# Fitting a Two-Helix Binder to a Hemerythrin-like Domain

The target is a hemerythrin-like domain-containing protein from Betaproteobacteria. Proteins of this family are typically helical bundles that hold iron through histidine and carboxylate side chains.

Target sequence: MRNPFSTETVGFDTPIAMLIACHDRVRHYAALLPKLAEHVSTHGADAEAARAAAAVLRYFDVAAPLHHQDEDDLLFPLLHERGDEALRGAIDELHAEHDVLGAQWQALRPALIALTEGRAATLGEDAARCFASDYPAHAAREELEVYPCVAVLLSTGELADIGRRMADHRSTQQVKK

The site is almost entirely helical. One stretch runs from T14 to L36, a second from E38 to R58, and a third from G163 to S171, with T7 in a nearby loop. Small or greasy residues such as A17, M18, A21 and A167 sit among charged and polar ones such as R25, Y29, H39, E48, R51 and R58.

The binder is a 63-residue minibinder made of two helices joined by a flexible linker.

Starting design: SLEEVFRDFIRLLISINNKLSEIMNSSDSDSDSDSYISRVVELDEEFEEEKEEYLELLREFQQ

Co-folded model of the target and the binder:
Amino acid sequence: MRNPFSTETVGFDTPIAMLIACHDRVRHYAALLPKLAEHVSTHGADAEAARAAAAVLRYFDVAAPLHHQDEDDLLFPLLHERGDEALRGAIDELHAEHDVLGAQWQALRPALIALTEGRAATLGEDAARCFASDYPAHAAREELEVYPCVAVLLSTGELADIGRRMADHRSTQQVKK
Amino acid sequence: SLEEVFRDFIRLLISINNKLSEIMNSSDSDSDSDSYISRVVELDEEFEEEKEEYLELLREFQQ
């Protein structure tokens, strides 16, 4: 599915455009995990596996937690406060799913680290497939049930403030080095 | 401005995602898994270089 925010329209809904762009990346990187598991079972812990594991780790160790933080700290509280019972319920479930997805990631992470170091490891095929299914389903639910409420419940000024905070979060992830 | 740099970063992400979608849609041979892995990894490594440029620009606003 194409991001509904083309490069020409990014300036109006920057926070939502960023969140959807992150979801598109999740879909592609999560899909890499079952393929990487198959590659390792066939070819072992080779250089291709190491590069792929590094790419997956870069996204899910850094970008994915920032994405959840944007939602949990900046977006969900406002929508939860102002939304109806159905929206509040959906947000509660999706917020809880962030912990579940995080736990799934932590279970996959040790094998991926070993692969980046050239060490023999087994990436669990079932765990990889579940993560590759669960994460996109989680993202799709946010896109269907939560994000459309933003235009109704938040002002343009509030969205601009959220966008600035999202940018601030990303500007500091490498600053202290 | 910080907002302008962040918008440009988002535009980069959308562009890369379009290329990732093209890779996924074109992977239909018997070696699709290995081909998909190598194409995604190469694009990701290229993206990391451009991402660092944007992070440097964002850090200039932190001072």

In its modelled pose, helix 1 lays L2, F6, I10 and L13 along the greasy part of the site. Helix 2 brings a more polar face, where D44 and E45 meet target arginines. Everything here is computed, not measured: a structure prediction model's scoring of the interface, rather than a lab assay, settles each verdict.

## 1. S to D at position 33, R to Q at position 59

S33 opens helix 2, where it packs against the target's K35 and hydrogen-bonds to E38. R59, near the far end of that helix, only grazes S171 and V175. What happens if the first gains a negative charge and the second loses a positive one?

The variant ranks level with the baseline, which stays as it was. D33 forms a salt bridge with the target's K35 but also sits close to E38, so attraction and repulsion may offset each other. Q59 packs against S171. Elsewhere, the binder's E3 loses its salt bridge with R164, and Y36 its hydrogen bond to the backbone of H28.

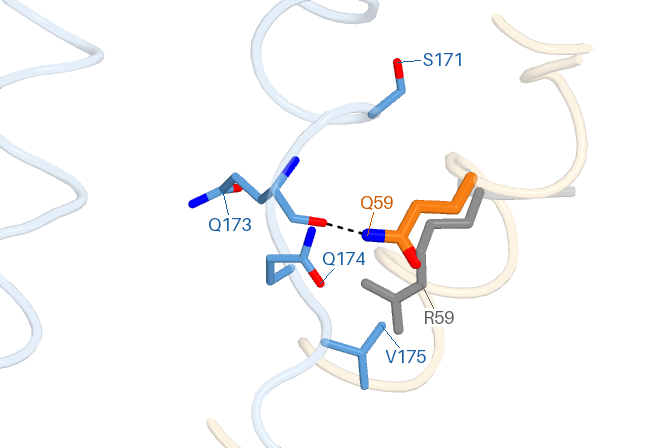
R to Q at position 59, old side chain gray and new one orange, with target residues S171, Q173, Q174 and V175 in blue. The close-ups each come from a single predicted structure, whose polar contacts are dashed; some don't hold up in repeat predictions, and the text doesn't count them.

## 2. D to G at position 34, Q to R at position 62

D34 hydrogen-bonds to the target's H39. Q62, at the tail of helix 2, hydrogen-bonds to S171 and packs against it. Does the interface need either side chain?

No clear change appears, and the baseline is kept. G34 has no side chain to reach H39 and makes only slight contact with the target's E48. R62 still packs on S171 and adds T172, but its hydrogen bond is gone. Because the mutations came together, a small loss at one could hide a small gain at the other.

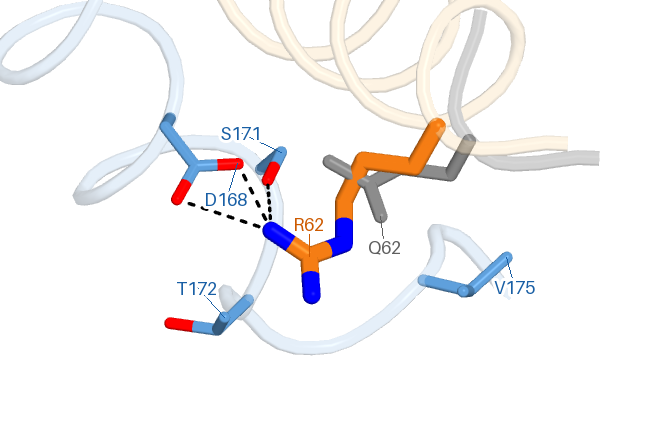
Q to R at position 62, with target residues D168, S171, T172 and V175.

## 3. R to M at position 59, Q to W at position 62

The same tail is now made greasier at two places. R59 starts with its slight touch on S171 and V175, and Q62 with its hydrogen bond and packing at S171. Can the end of helix 2 gain from larger hydrophobic contact?

The modelled interface deteriorates badly, so neither mutation is carried forward. Contacts do form: M59 packs on S171, W62 on A167 and D168, and the binder's L55 on Q174. Against that, E3 no longer packs on R164, nor I10 on A17. These swaps don't fully explain so large a drop; perhaps greasy side chains suit this rather polar edge poorly. The pair leaves open which mutation matters more.

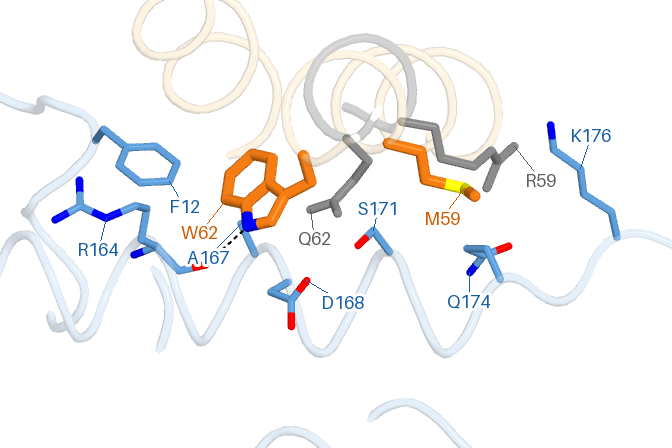
Q to W at position 62 and R to M at position 59, the old binder laid onto the new pose, with target residues F12, R164, A167, D168, S171, Q174 and K176.

## 4. L to V at position 13, D to E at position 34

L13 lies mid-helix 1, packed on the target's M18 and A21. D34 holds its hydrogen bond to H39. One mutation trims a greasy side chain, and the other lengthens an acidic one. Do such conservative steps matter?

Here the variant and the baseline are hard to separate, and the baseline stands. V13 gives up M18 but packs on A21 and R25. E34 keeps the hydrogen bond to H39 and packs on it, though it now lies near the target's E48, a like charge. Both replacements keep the character of the original, which probably explains the small effect.

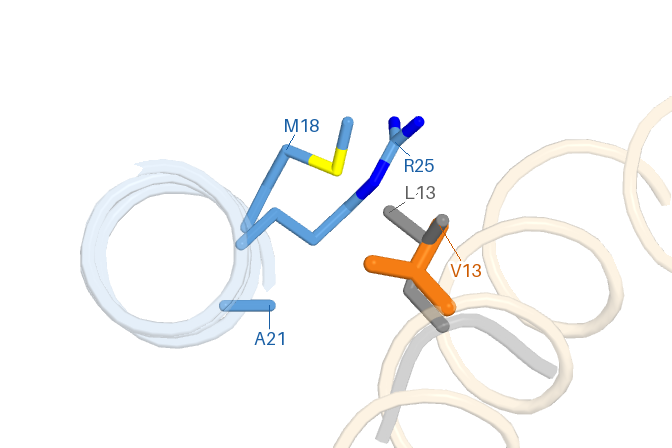
L to V at position 13, with target residues M18, A21 and R25.

## 5. V to W at position 41

V41 sits on the inward face of helix 2, packed on the target's R51 and A52. Is there room for the largest side chain of all?

This variant ranks far worse, and V41 stays in the baseline. The model no longer places the binder with any certainty, so W41 has no new contacts to read. The likely reason is size: tryptophan is much bulkier than valine, and the helix probably cannot sit as close with it there.

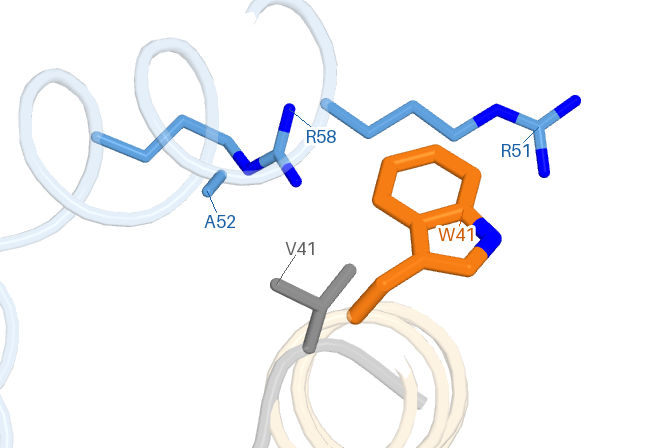
V to W at position 41, with target residues R51, A52 and R58.

## 6. R to G at position 11

R11, on helix 1, packs on the target's T7 and V10 and hydrogen-bonds to the backbone of T7. How much does the design depend on this arm?

Very little, by this prediction: the ranking hardly moves, and the baseline keeps R11. G11 makes no lasting contact with the target. E3 also loses its packing and salt bridge at R164, and I10 its packing on V10. An interface that absorbs all this probably draws little of its predicted strength from R11.

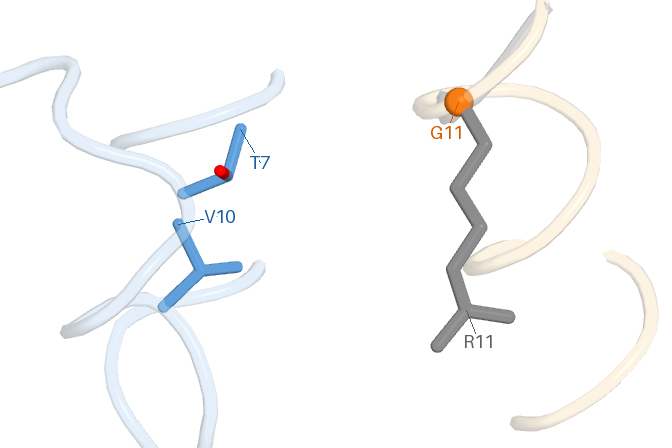
R to G at position 11, with target residues T7 and V10.

## 7. L to R at position 2, R to H at position 59

L2, at the start of helix 1, packs on the target's A167. R59 makes its usual slight contact at the end of helix 2. Could a charged residue replace the greasy one?

It can, apparently without cost or benefit, since the variant ranks about equal and the baseline is unchanged. R2 still packs on A167 and adds a salt bridge with D168 and a hydrogen bond to S171, while H59 packs on V175. Some contacts made by E3, R11 and I14 disappear, which may cancel the gain from the new charge pairing.

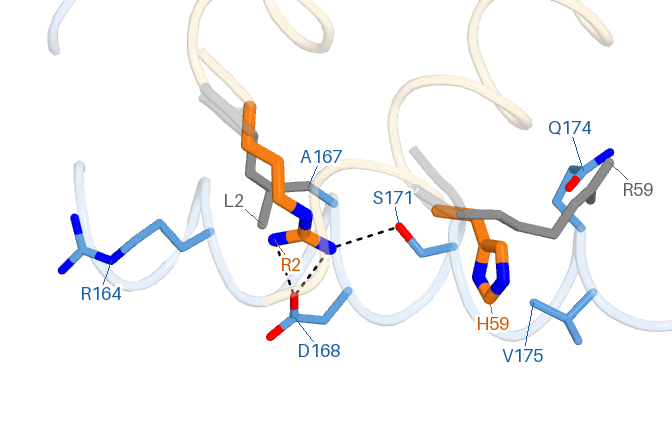
L to R at position 2 and R to H at position 59, with target residues R164, A167, D168, S171, Q174 and V175.

## 8. Y to L at position 36

Y36, early in helix 2, packs on the target's L32 and K35, and its side chain hydrogen-bonds to the backbone of H28. Does the tyrosine earn its place over a purely greasy residue?

The predictions show no real preference, so Y36 remains by default. L36 still packs on K35 but loses L32 and the hydrogen bond. Meanwhile the binder's D34 picks up a hydrogen bond to H43, and R11 lets go of T7. Leucine is also hydrophobic, and that may be enough here.

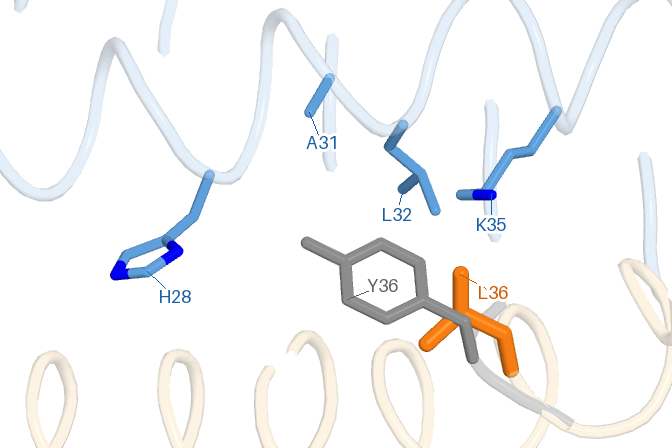
Y to L at position 36, with target residues H28, A31, L32 and K35.

## 9. F to I at position 9, E to Y at position 45

F9 on helix 1 has only slight contact with the target's M18. E45 on helix 2 forms a salt bridge with R51. What follows when the aromatic becomes aliphatic and the acid becomes aromatic?

The modelled interface collapses to a far worse ranking, and the baseline is retained. The binder's placement becomes too uncertain to list new contacts. Losing the negative charge that faces R51 is a plausible cause, but F9 changed as well, and nothing here separates the two.

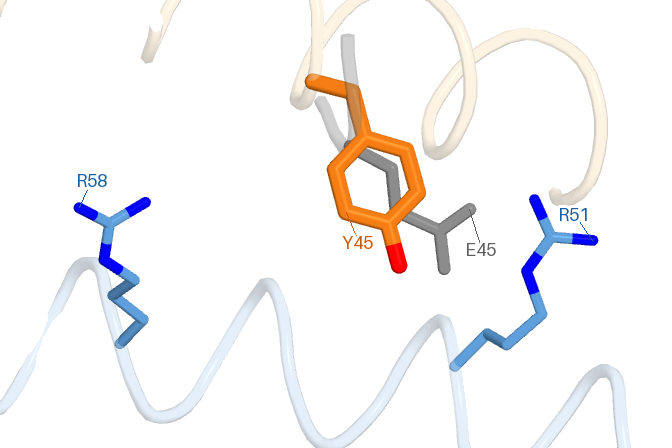
E to Y at position 45, with target residues R51 and R58.

## 10. D to Y at position 44

D44 is one of the busiest residues on helix 2. It forms a salt bridge with the target's R58, hydrogen-bonds to Y29, and packs on Y29 and A55. Can a large aromatic stand in for it?

Far worse is the verdict, and D44 stays. Again the pose is too uncertain for new contacts to be described. This mutation came alone, so the drop belongs to it. Tyrosine lacks the negative charge that pairs with R58, which is the simplest explanation.

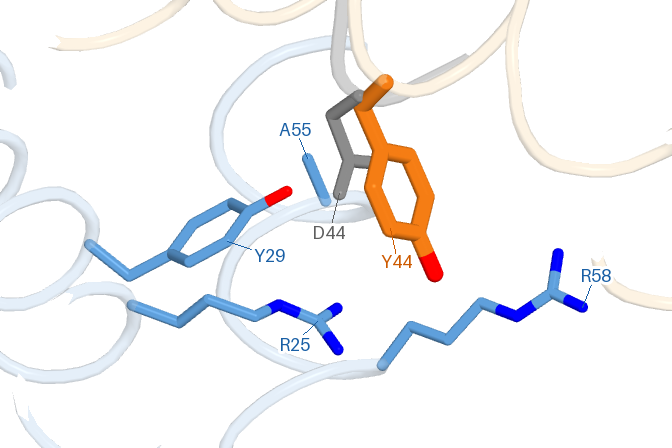
D to Y at position 44, with target residues R25, Y29, A55 and R58.

## 11. F to V at position 6

F6 is the broadest greasy contact on helix 1, packing on the target's T14, M18, M166, A167 and R170. Would a smaller hydrophobic residue do the same job?

The variant ranks worse, though not drastically so, and F6 is kept. V6 makes only slight contact with M18 and A167. L2 and E3 also lose their contacts with A167 and R164. Valine is simply smaller, so it probably leaves much of this surface uncovered.

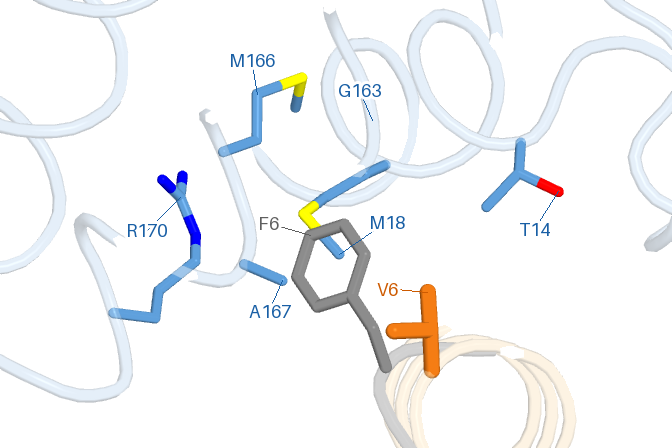
F to V at position 6, with target residues T14, M18, G163, M166, A167 and R170.

## 12. D to E at position 34, V to I at position 41

D34 hydrogen-bonds to the target's H39, and V41 packs on R51 and A52. Each mutation adds a little bulk and keeps the chemistry. Is there slack for it?

There seems to be, as the ranking is about the same and the baseline does not move. E34 holds its hydrogen bond to H39 and packs on it, again near the target's E48. I41 packs on the same two residues as V41. Isoleucine is only slightly larger than valine, which may be why it is tolerated.

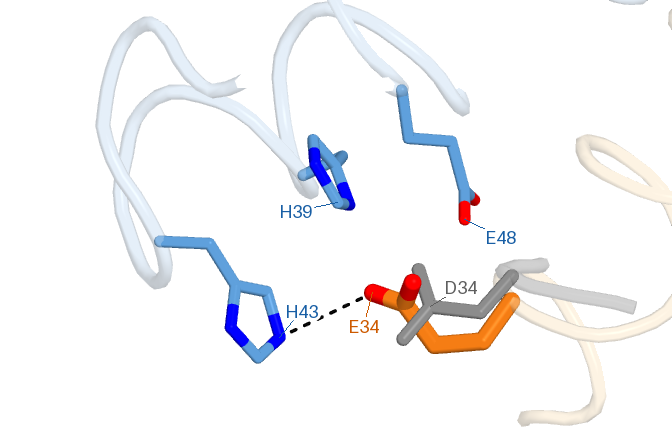
D to E at position 34, with target residues H39, H43 and E48.

## 13. V to A at position 41, L to Q at position 55

Now V41 shrinks instead of growing. L55, further along helix 2, barely meets the target's R170 and is exchanged for a polar residue. What does the interface make of less grease at both places?

It improves: the variant ranks better, and both A41 and Q55 enter the baseline. A41 still packs on R51 but not A52, and Q55 hydrogen-bonds to the target's Q173. The binder's L20, S33 and D34 gain packing on Y29, E38 and H39, while E3, R11 and I14 each lose a contact. A polar residue may suit position 55 better, but the pair cannot show which mutation brings the gain.

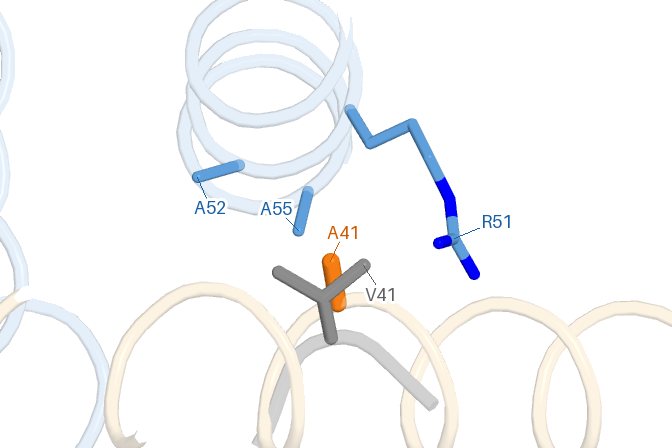
V to A at position 41, with target residues R51, A52 and A55.

## 14. I to H at position 16

In the updated baseline, I16 on helix 1 just brushes the target's Y29, with R25 nearby. Does a polar ring fare differently from a greasy chain here?

The variant ranks better again, and H16 joins A41 and Q55 in the baseline. H16 hydrogen-bonds to the target's R25, and L13 now packs on R25 too. In exchange, F9 loses M18, L20 loses Y29, and D44 loses a salt bridge with R25. As the only mutation, H16 can be credited with the gain, probably because a polar side chain suits the polar surroundings better than isoleucine.

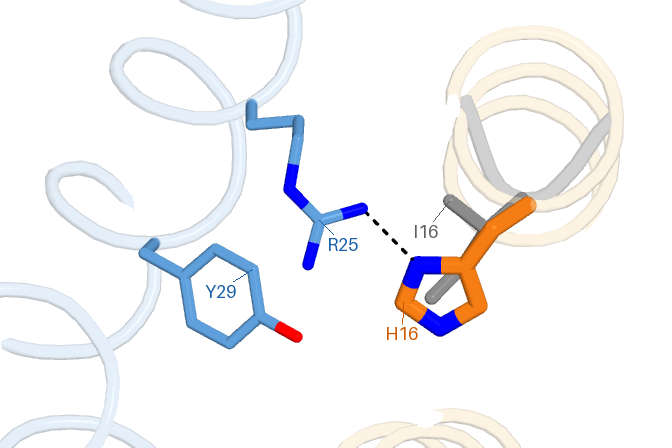
I to H at position 16, with target residues R25 and Y29.

## 15. M to E at position 24, S to R at position 38

M24, at the end of helix 1, lightly touches the target's H28 and A31. S38, on helix 2, hydrogen-bonds to the target's E48. Does adding a charge at each place help?

Neither help nor harm shows, so the baseline is untouched. E24 hydrogen-bonds to H28, R38 packs on E48, and R11 packs on T7. These look like reasonable contacts, yet they do not lift the ranking, and the contacts alone do not say why.

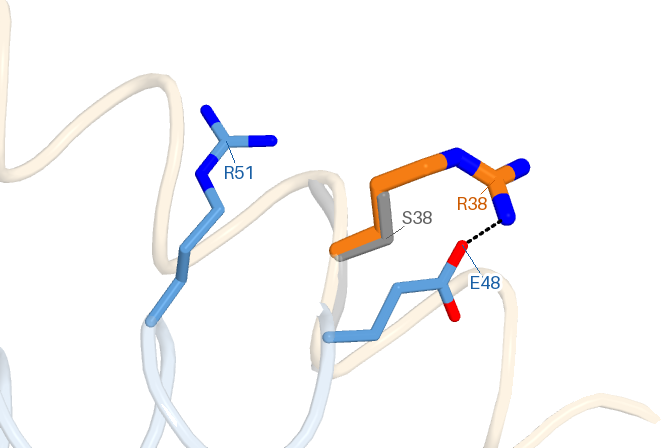
S to R at position 38, with target residues E48 and R51.

## 16. N to E at position 18

N18 is on helix 1 but has no lasting contact with the target. Does a charge matter where nothing is touched?

As far as the model can tell, it does not: the ranking is much the same, and N18 stays. E18 has no lasting contact either. The one listed loss is distant, where Q62 stops packing on S171. A residue facing away from the target probably has little say in the interface.

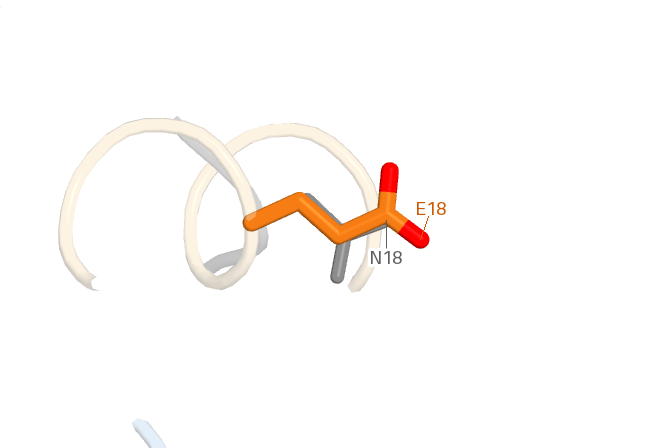
N to E at position 18, with no target residue close enough to be drawn.

## 17. M to E at position 24

This mutation appeared earlier beside a change at position 38, and now it stands alone. M24 lightly touches the target's H28 and A31. Does E24 behave differently by itself?

It again ranks about level, and M24 remains in the baseline. E24 forms the same hydrogen bond to H28. That bond probably replaces a weak greasy contact with a polar one of similar worth, at the very edge of helix 1.

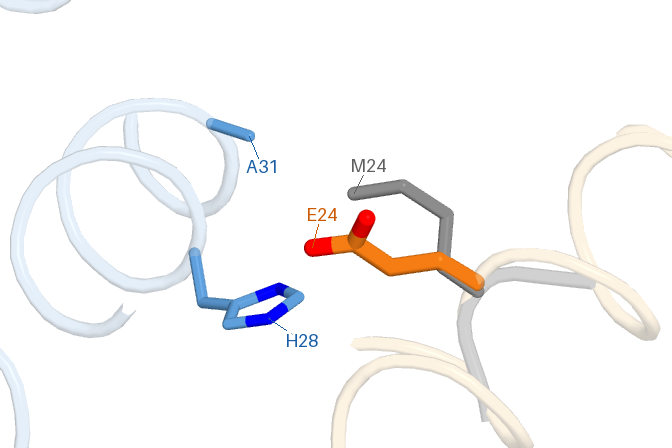
M to E at position 24, with target residues H28 and A31.

## 18. D to K at position 44, F to S at position 47

D44 keeps its salt bridge with the target's R58 and its contacts with Y29 and A55. F47, one turn further along, packs on R25. What if the acid becomes a base and the aromatic becomes small and polar?

The modelled interface deteriorates severely, and the baseline survives intact. No trustworthy placement remains from which to read contacts. Lysine would bring a positive charge towards the arginine that D44 pairs with, a likely source of trouble. How much the loss of F47 adds cannot be told from this pair.

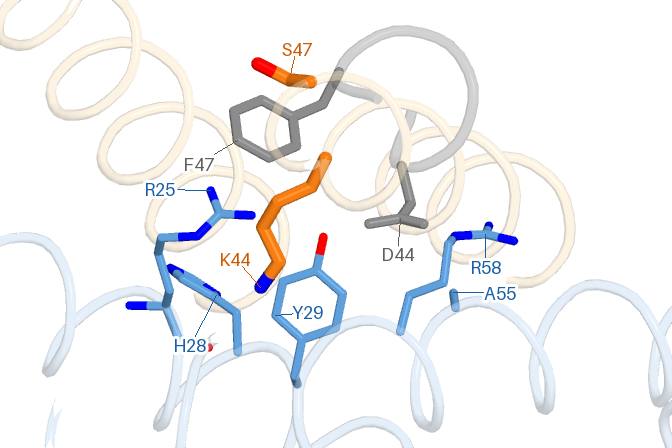
D to K at position 44 and F to S at position 47, the variant laid onto the earlier design's pose, with target residues R25, H28, Y29, A55 and R58.

## The final design and what this target wants

The best design carries A41, Q55 and H16, and it ranks far better than the start.

Final design: SLEEVFRDFIRLLISHNNKLSEIMNSSDSDSDSDSYISRVAELDEEFEEEKEEYQELLREFQQ

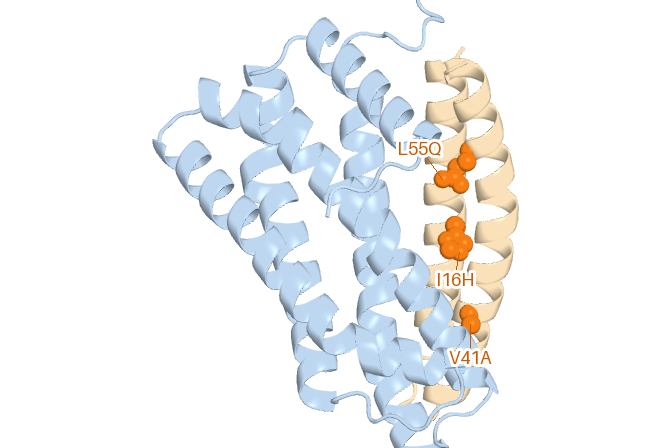
The whole final complex, target pale blue and binder pale orange, with the side chains that differ from the start as orange spheres.

The predictions favor a binder that matches two kinds of surface. Along helix 1, position 6 wants a large hydrophobic side chain to cover M18, M166 and A167; valine there ranks worse. L2, I10 and L13 extend this greasy strip, though position 2 accepts arginine and position 13 accepts valine, each tested beside another mutation. Position 16 favors histidine over isoleucine, next to the target's R25.

On helix 2, position 44 is the one to protect. Aspartate pairs with the target's R58, and both replacements, tyrosine alone and lysine alongside a second mutation, rank far worse. E45 faces R51 and is worth keeping, although its only test also changed F9. Position 41 needs a modest side chain: tryptophan ranks far worse, isoleucine is tolerated, and alanine belongs to an improved pair. Glutamine at 55 shares that credit, so its own value is unsettled.

Other places are forgiving. Positions 11, 18, 24 and 36 accept single mutations with little predicted effect, and positions 33, 34 and 38 accept polar changes or glycine in the pairs tried. At the tail of helix 2, polar replacements at 59 and 62 are tolerated, whereas methionine and tryptophan together rank far worse.

What to avoid, then, is bulk at position 41, loss of the acid at 44, a shrunken side chain at 6, and a greasy pair at the tail. A new contact is no guarantee either: several variants gain hydrogen bonds or salt bridges without ranking any better.